The target was the toxin-antitoxin biofilm protein TabA, from Bacillota.

Target sequence: MIRDKIENIGQYEGSHPLFRIAFAYLKNYQGAEVGKYHLDNGVFAMVQRYTAKQESECTWEAHKKYIDIQYIVSGQETICTAYENNLTITVPYNPEKDISFYEGEGTRQELNGGEFLILFPWDTHKPGIGEGNVEKIVVKIPY

Starting binder: NSEDEDEEFDDMYSEFMSRAQSMYKRVVARASASGASEEEARAIANAMFNAMFDAFDRWMDGDAEGEQ

The predicted pose of the binder on its target:
């Protein structure tokens, strides 16, 4: 798991071949409707707007086919993170939907606008925690 | 509220994921209670899980394909 601010993306763009595509989208984002946007090389972005919820209403998830970059455009969101081995699986991995669900406890990552997490397949996460309105972009990078 | 109509704050992602997890667990429990094997219960739950995600993906994508 990597956590940083959008102005620091230059430190990571050489770490994965497709990070440059993802960070170019995020850096140049000027607003879009909620939805899914296909980028180059199998990369896609999901623009989301929602009211954050109490932690008890949020769900631990992981993905195996993609790296997530979860970028907070505006608002505040807590995303809990943990290694998969520290959690109990509740829904086995579904390869068609590229998702598995878990229960347990992890580390709270309190993010503000301009901040991101890079979540690898082993970085199980519980997003959506907070008390206000959030605009978030999730960029999916083939793993 | 007409002022709120110009601002789209959509609660669907987190709520959808919570509902998908809860639905899966409930379907497995009901199928097992009705005598289904573990494999049969998971197959039923996965079919409903996939249908939920197909609908959600179409809503997010605006595309009729369910293959993503």
């Amino acid at each position: 798991m990597i956590r940083d601010k959008i102005e620091n993306i230059g430190q990571y763009e050489g770490s994965h071949p497709l990070f440059r595509i993802a960070f170019a989208y995020l850096k140049n984002y000027q607003g879009a409707e909620v939805g899914k946007y296909h980028l180059d090389n199998g990369v896609f972005a999901m623009v989301q707007r929602y009211t954050a919820k109490q932690e008890s209403e949020c769900t631990w998830e992981a993905h195996k086919k993609y790296i997530d970059i979860q970028y907070i455009v505006s608002g505040q969101e807590t995303i809990c993170t943990a290694y998969e081995n520290n959690l109990t699986i509740t829904v086995p991995y579904n390869p068609e939907k590229d998702i598995s669900f878990y229960e347990g406890e992890g580390t709270r990552q309190e993010l503000n606008g301009g901040e991101f997490l890079i979540l690898f397949p082993w970085d199980t996460h519980k997003p959506g925690i907070g008390e206000g309105n959030v605009e978030k972009i999730v960029v999916k990078i083939p793993y | 509220n007409s002022e709120d109509e110009d601002e789209e704050f959509d609660d669907m992602y987190s709520e959808f994921m919570s509902r998908a997890q809860s639905m899966y667990k409930r379907v497995v429990a009901r199928a097992s209670a009705s005598g289904a094997s573990e494999e049969e219960a998971r197959a039923i739950a996965n079919a409903m899980f996939n249908a939920m995600f197909d609908a959600f993906d179409r809503w997010m994508d605006g595309d009729a394909e369910g293959e993503q």

Nothing here was measured in the lab: all structures and effects on binding were computed.

The first trial was F9I+D10S. The binder's Phe9 grazed the target's Arg49, and its loop residue Asp10 shared a backbone hydrogen bond with the target's Tyr50. According to the prediction, the variant bound about as well as the starting design, which remained the current lead. Ile9 found no lasting partner, while Ser10 lay against Tyr50 and hydrogen-bonded to the backbone of Arg49, perhaps trading one modest contact for another.

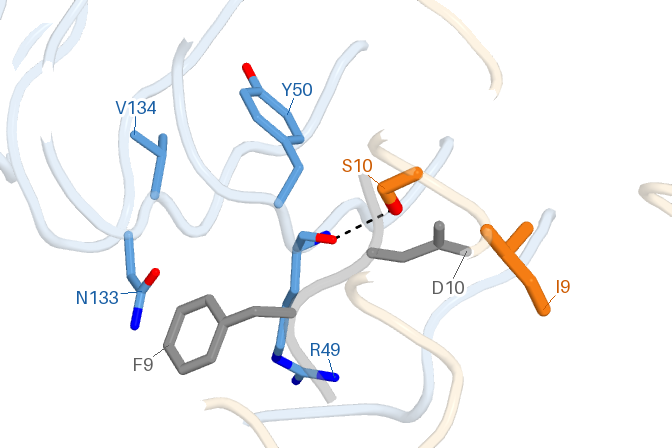
F9I+D10S beside the target's Arg49 and Tyr50, with old side chains gray, new ones orange and target residues blue. The close-ups each come from a single predicted structure, whose polar contacts are dashed; the text counts only contacts that most of the models share.

Y24K+K25W changed neighbors in the binder's second helix. Tyr24 rested on the target's Val91 and Pro92, and Lys25 formed a salt bridge with its Glu103. Computed binding was far weaker, and the pair was dropped. The variant could not be placed reliably on the target. Putting a charge against a nonpolar patch and removing a salt bridge were both plausible causes.

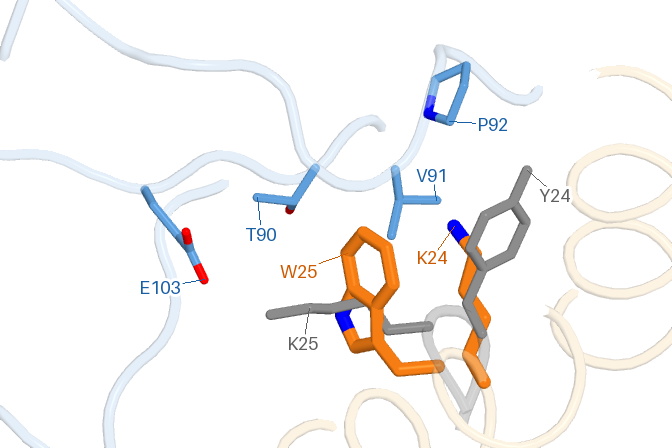
Y24K+K25W laid onto the earlier pose, near the target's Val91, Pro92 and Glu103.

Next came Y13R+E67R. The binder's Tyr13, in the second helix, lay against the target's Gln48 and hydrogen-bonded to its Glu61, while Glu67 in the binder's tail had no steady contact. With both in the sequence, predicted affinity was higher, and the variant became the current lead. Arg13 formed a salt bridge with Glu61, Arg67 stayed free, and the binder's Phe9 and Asp11 settled against the target's Tyr50 and Lys53, respectively. The new charge pair may have contributed, but neither substitution was tested alone.

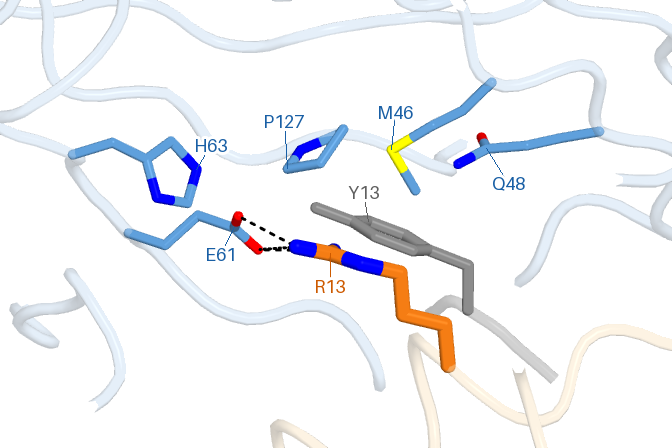
Y13R beside the target's Gln48 and Glu61.

F9N+F53D replaced two aromatic binder residues. Phe9 now contacted the target's Tyr50 and Asn133 and hydrogen-bonded through its backbone to Thr51, while Phe53, in the third helix, covered the target's Lys97 and Ile99. Affinity was estimated to be far below that of the current lead, and the pair was discarded. No dependable binding arrangement emerged. Small polar side chains probably could not replace the nonpolar surface of the rings.

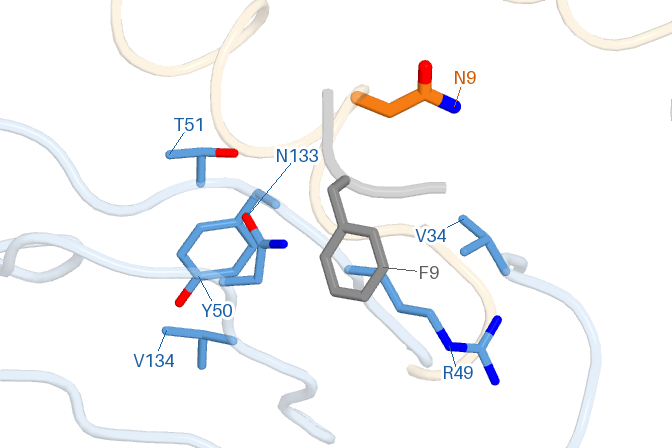
F9N laid onto the earlier pose, near the target's Tyr50, Thr51 and Asn133.

R13I+F53I put isoleucine in place of the binder's Arg13, paired with the target's Glu61, and Phe53, which lay over the target's Lys97 and Ile99. The prediction had this variant binding much worse than the current lead, so it was set aside. Its position on the target was again uncertain. Both variants lacking Phe53 had fared badly, suggesting that this site needed a large ring, although each carried a second substitution.

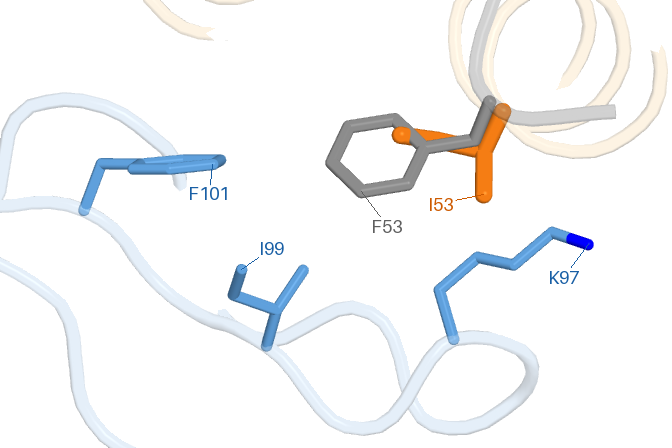
F53I beside the target's Lys97, Ile99 and Phe101.

In S14P+F49L, the binder's Ser14, early in the second helix, had touched the target's Lys53. Phe49, in the third helix, had spanned the target's Val91, Asn94, Lys97, Ile99 and Phe101. The calculation gave tighter binding, and this became the current lead. Pro14 brushed Lys53 and nearby residues, and Leu49 kept only Asn94. The binder's Ala20 gained contact with Phe101, and its Asn46 hydrogen-bonded to Asn94, while several other contacts lapsed. Proline may have steadied the start of the helix, or leucine allowed a closer fit; the contacts alone did not explain the gain.

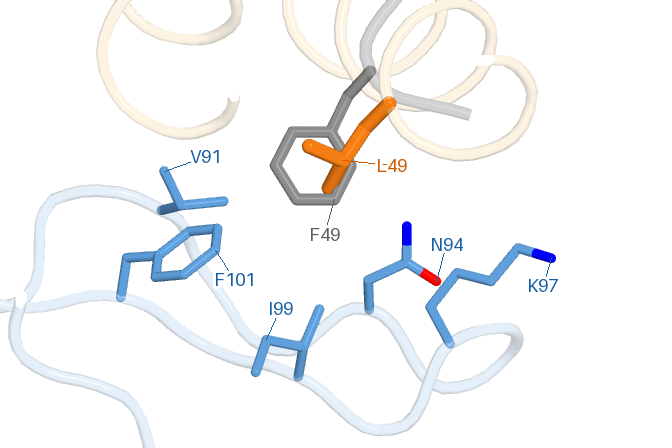
F49L among the target's Val91, Asn94, Lys97, Ile99 and Phe101.

D10F+N50Q followed. The binder's Asp10 only skimmed the target's Arg49 and Tyr50, whereas Asn50, in the third helix, hydrogen-bonded to the target's Asn94 and Glu96 and leaned on Lys97. Once these substitutions were made, predicted affinity fell sharply, and they were not kept. Phe10 lay against Arg49, Tyr50 and Asn133. Gln50 retained the hydrogen bonds but lost Lys97, and the binder's Leu49 left Asn94. The longer amide may have displaced the helix from this target loop, or the new ring may have strained the binder's own loop.

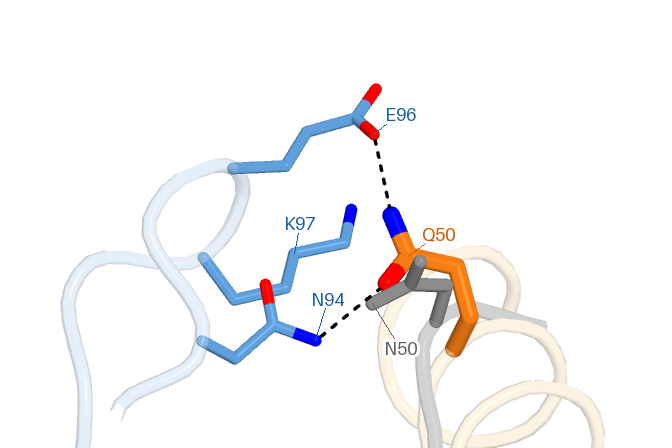
N50Q beside the target's Asn94, Glu96 and Lys97.

D11K+A20P altered the binder's loop residue Asp11, which rested against the target's Tyr50, and Ala20, which met the target's Phe101 from the middle of the second helix. Estimated affinity was much lower, and the current lead stayed. Lys11 had no steady partner. Pro20 still reached Phe101, but the binder lost Arg13's salt bridge, Gln21's hydrogen bond to the target's Tyr102 backbone and Asn46's bond to Asn94. Proline cannot donate a backbone hydrogen bond, so a distorted helix was a likely cause, though the charge reversal could also have mattered.

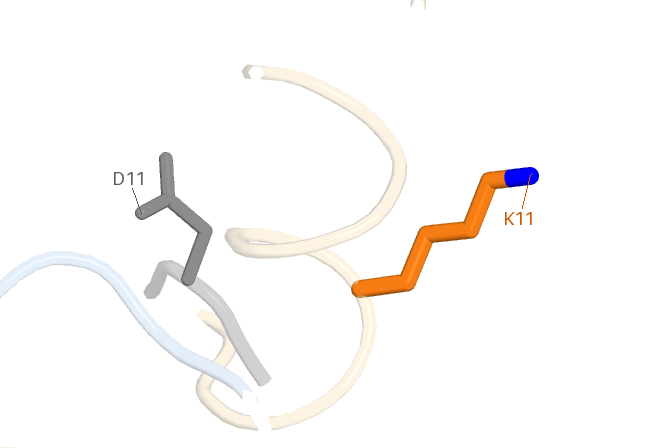
D11K with the old binder laid onto the new pose and no target residue near enough to draw.

N46D+D61K changed the binder's third helix, where Asn46 hydrogen-bonded to the target's Asn94 and Asp61 grazed the target's Lys36. According to the prediction, binding was about the same, and neither was adopted. Asp46 kept only a faint contact with Asn94, and Lys61 had none that lasted. The lost bond was apparently dispensable, or was offset by the binder's Phe9 and Met17 regaining the target's Tyr50 and Ile99, respectively.

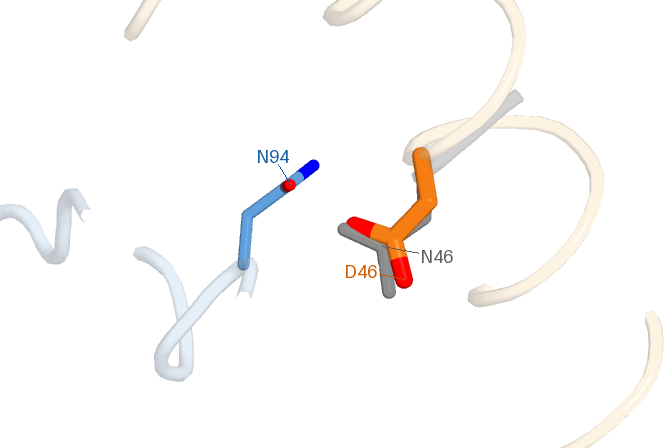
N46D beside the target's Asn94.

M17N+Q21L replaced two binder residues in the second helix that both touched the target's Phe101. Gln21 also contacted the target's Thr59 and hydrogen-bonded to Thr90 and the backbone of Tyr102. Computed binding weakened greatly, and the pair was rejected. Asn17 left Phe101 for a hydrogen bond with the target's Glu61. Leu21 kept the packing but could form neither of glutamine's bonds, and the binder's Ala20 and Tyr24 slipped off Phe101 and Pro92, respectively. The swap had probably put polar and nonpolar groups in unsuitable places.

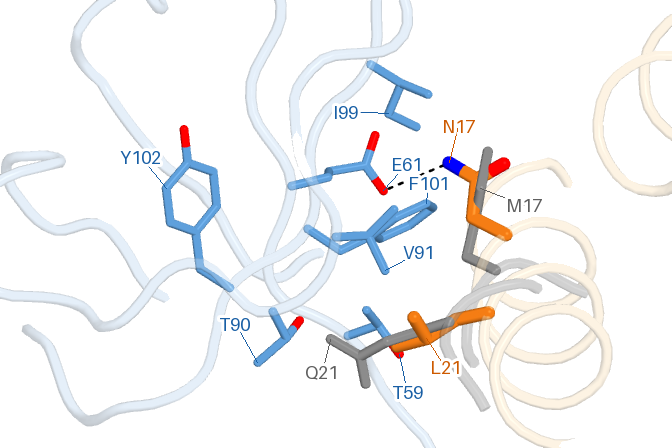
M17N+Q21L near the target's Glu61, Thr90, Phe101 and Tyr102.

The next trial was M12G+A20V. The binder's loop residue Met12 had no steady target contact, and Ala20 touched the target's Phe101. With these in place, predicted affinity rose, making this the current lead. Val20 stayed against Phe101, and Gly12 brushed the target's Tyr50. The binder's Asp10 now lay on Tyr50 and hydrogen-bonded to the side chain and backbone of Thr51, while Arg13 lost its salt bridge and Leu49 left Asn94. Valine may have filled the space by the ring better, and glycine may have let the loop turn more easily.

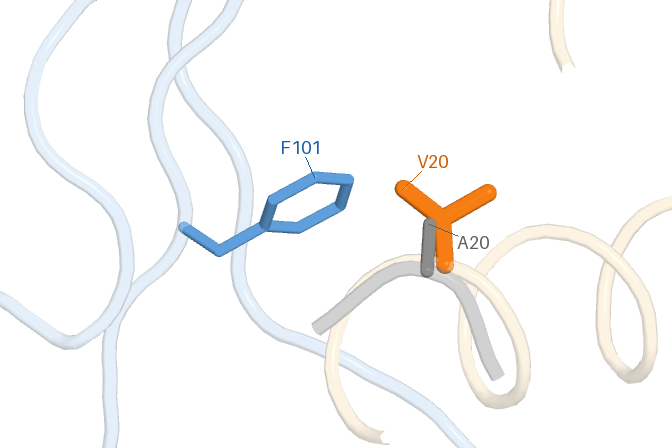
A20V against the target's Phe101.

M17A+K25L acted on the binder's Met17, which lay across the target's Ile99 and Phe101, and Lys25, the partner of the target's Glu103. Affinity was estimated to be close to that of the current lead, which was retained. Ala17 still reached Phe101, and Leu25 skimmed the target's Thr90 and Val91. The binder's Arg13 recovered its salt bridge as Asp10 lost its contacts. Lys25 thus seemed expendable, pointing to the loss of Tyr24 or the bulk of tryptophan as the trouble in Y24K+K25W.

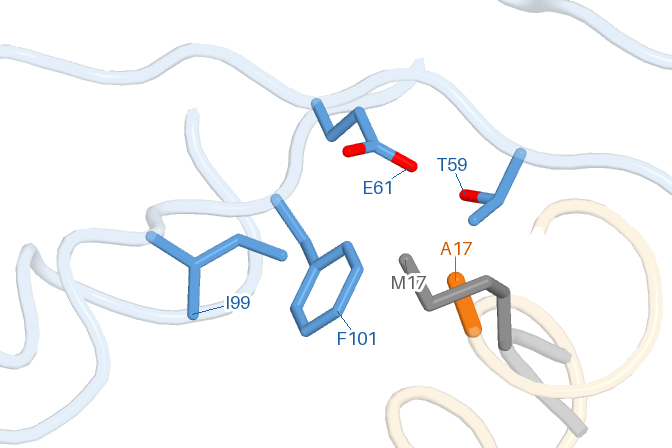
M17A near the target's Ile99 and Phe101.

In D11Q+E38Q, the binder's Asp11 had hydrogen-bonded to the backbone of the target's Arg49 and rested on Tyr50, while Glu38, in the third helix, had no target partner. The prediction showed essentially no difference, so the current lead stood. Gln11 only brushed the target's Tyr50 and Lys53, and Gln38 remained free. The binder's Asp10 again let go, while Arg13 paired with the target's Glu61, suggesting that this region had several comparable arrangements.

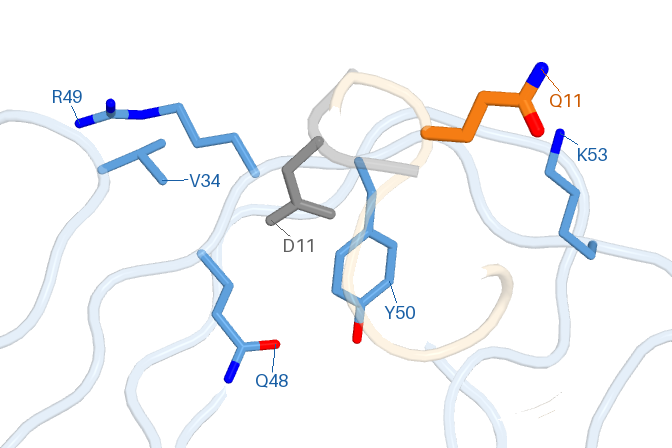
D11Q near the target's Arg49, Tyr50 and Lys53.

D4E+M17A combined a substitution at Asp4, which sat in the binder's first helix without steady target contact, with another shortening of Met17, over the target's Ile99 and Phe101. Computed binding was about unaltered, and the pair was not carried forward. Glu4 found no partner, and Ala17 kept Phe101 but lost Ile99. Alanine had now been tolerated twice, so methionine's length appeared unnecessary.

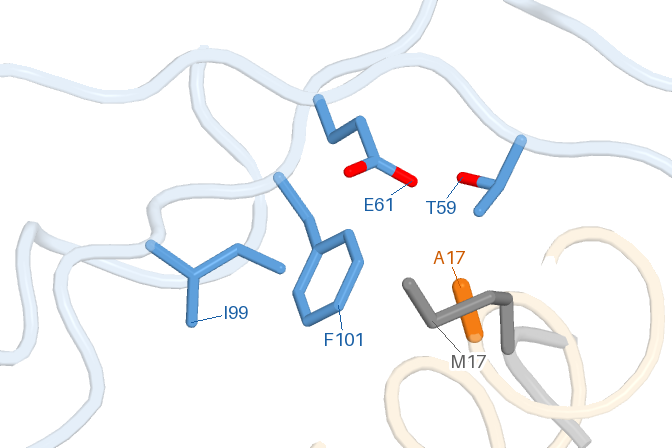
M17A beside the target's Thr59, Glu61, Ile99 and Phe101.

R13E+A64T reversed the charge of the binder's Arg13, by now lying against the target's Gln48 and Tyr50. It also replaced Ala64, late in the third helix, which grazed the target's Glu33 and Val34. With both in the sequence, predicted affinity hardly moved, and the current lead stayed. Glu13 hydrogen-bonded to Gln48. Thr64 contacted the target's Gly35, Lys36 and Tyr37 and bonded to the Lys36 backbone. Positive charge at binder position 13 seemed inessential, unless threonine's new contacts masked a loss.

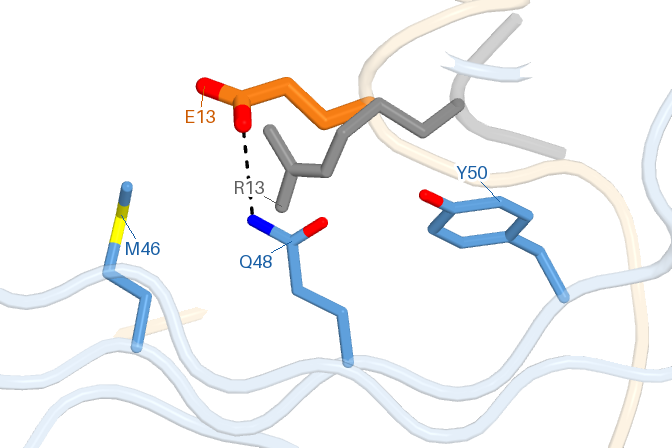
R13E near the target's Met46, Gln48 and Tyr50.

R13Y+A64E revisited the same binder residues, Arg13 against the target's Gln48 and Tyr50 and Ala64 near its Glu33 and Val34. Estimated affinity was similar to that of the current lead, and neither substitution was kept. Tyr13 resumed its original contact with Gln48 and hydrogen bond to the target's Glu61, while Glu64 had no lasting partner. Position 13 apparently accepted varied side chains able to hydrogen-bond, which cast doubt on arginine's part in the earlier gain.

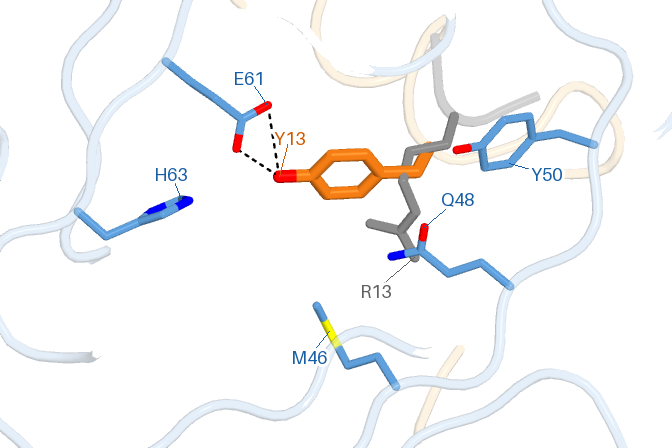
R13Y beside the target's Gln48, Tyr50 and Glu61.

D11W+E65N replaced the binder's Asp11, which engaged the target's Arg49 and Tyr50, and Glu65, free at the end of the third helix. According to the prediction, the variant bound much like the current lead, which remained in place. Neither new residue held a steady contact. The binder's Arg13 paired with the target's Glu61 but also neared its like-charged Lys140. The loop probably had room to keep even tryptophan out of the way.

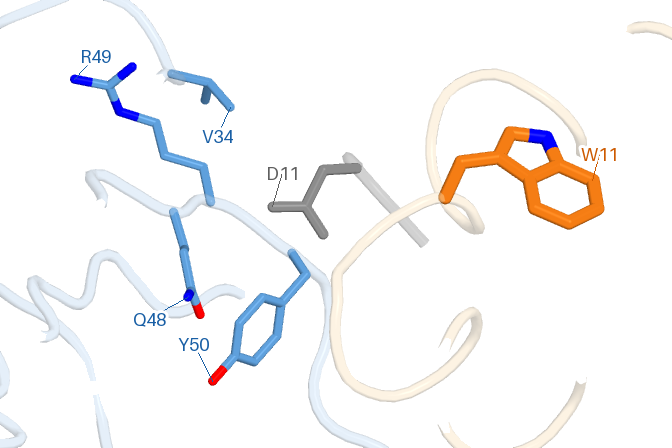
D11W near the target's Gln48, Arg49 and Tyr50.

P14K+D54A changed the binder's Pro14, which sat against the target's Tyr50 and Lys53, and Asp54, in the third helix, which formed a salt bridge with the target's Lys97. The calculation gave far weaker binding, and the pair was dropped. No trustworthy placement was found. Lys14 might have been repelled by Lys53, and Ala54 could not pair with Lys97, so both substitutions plausibly clashed with the needs of this positively charged surface.

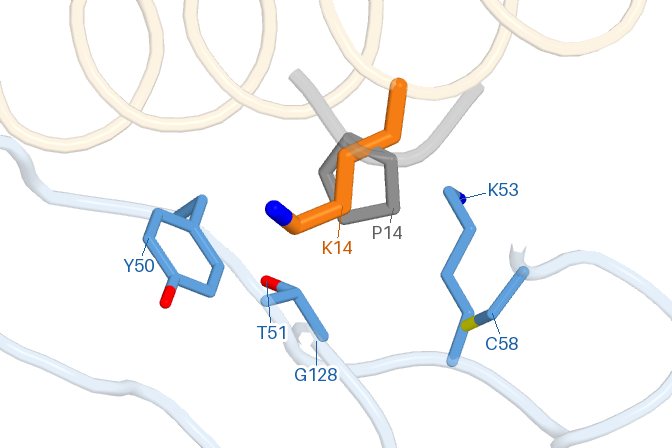
P14K near the target's Tyr50 and Lys53.

The best design overall was the one reached with M12G+A20V, which also carried Y13R+E67R and S14P+F49L. It was predicted to bind far better than the starting design, with a confidently modelled interface.

Final binder: NSEDEDEEFDDGRPEFMSRVQSMYKRVVARASASGASEEEARAIANAMLNAMFDAFDRWMDGDAEGRQ

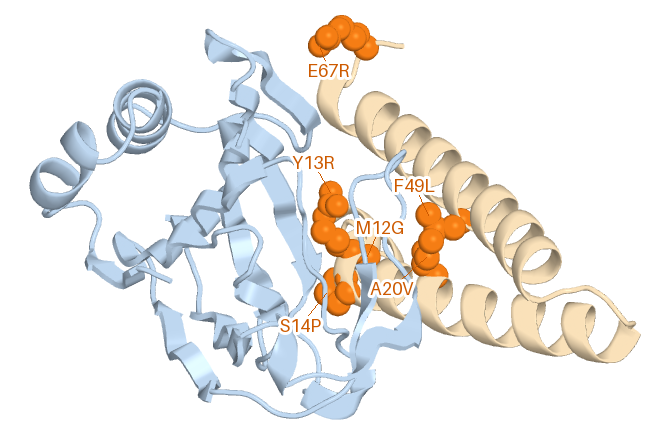
The whole final complex, with the target pale blue, the binder pale orange and side chains that differ from the start as orange spheres.

The predictions favored a binder whose second and third helices covered the target's Val91, Pro92, Ile99 and Phe101 with nonpolar side chains: small or medium ones at binder positions 17 and 20, leucine at 49, and aromatic rings at 24 and 53. Around these, they favored Gln21 bonding to the target's Thr90 and Tyr102 backbone, Asn50 bonding to its Asn94 and Glu96, and Asp54 pairing with its Lys97. Near the target's Tyr50 and Lys53, the preferred binder had a flexible Gly12, a side chain able to hydrogen-bond at 13, and Pro14. Binder positions 11, 25, 46 and 64 tolerated some change despite their contacts.

The predictions argued against proline in mid-helix, losing either aromatic ring, removing Gln21's amide, lengthening Asn50, adding bulk at position 10 and placing positive charge near the target's Lys53. Because substitutions were always tried in pairs, each of these preferences remained an inference.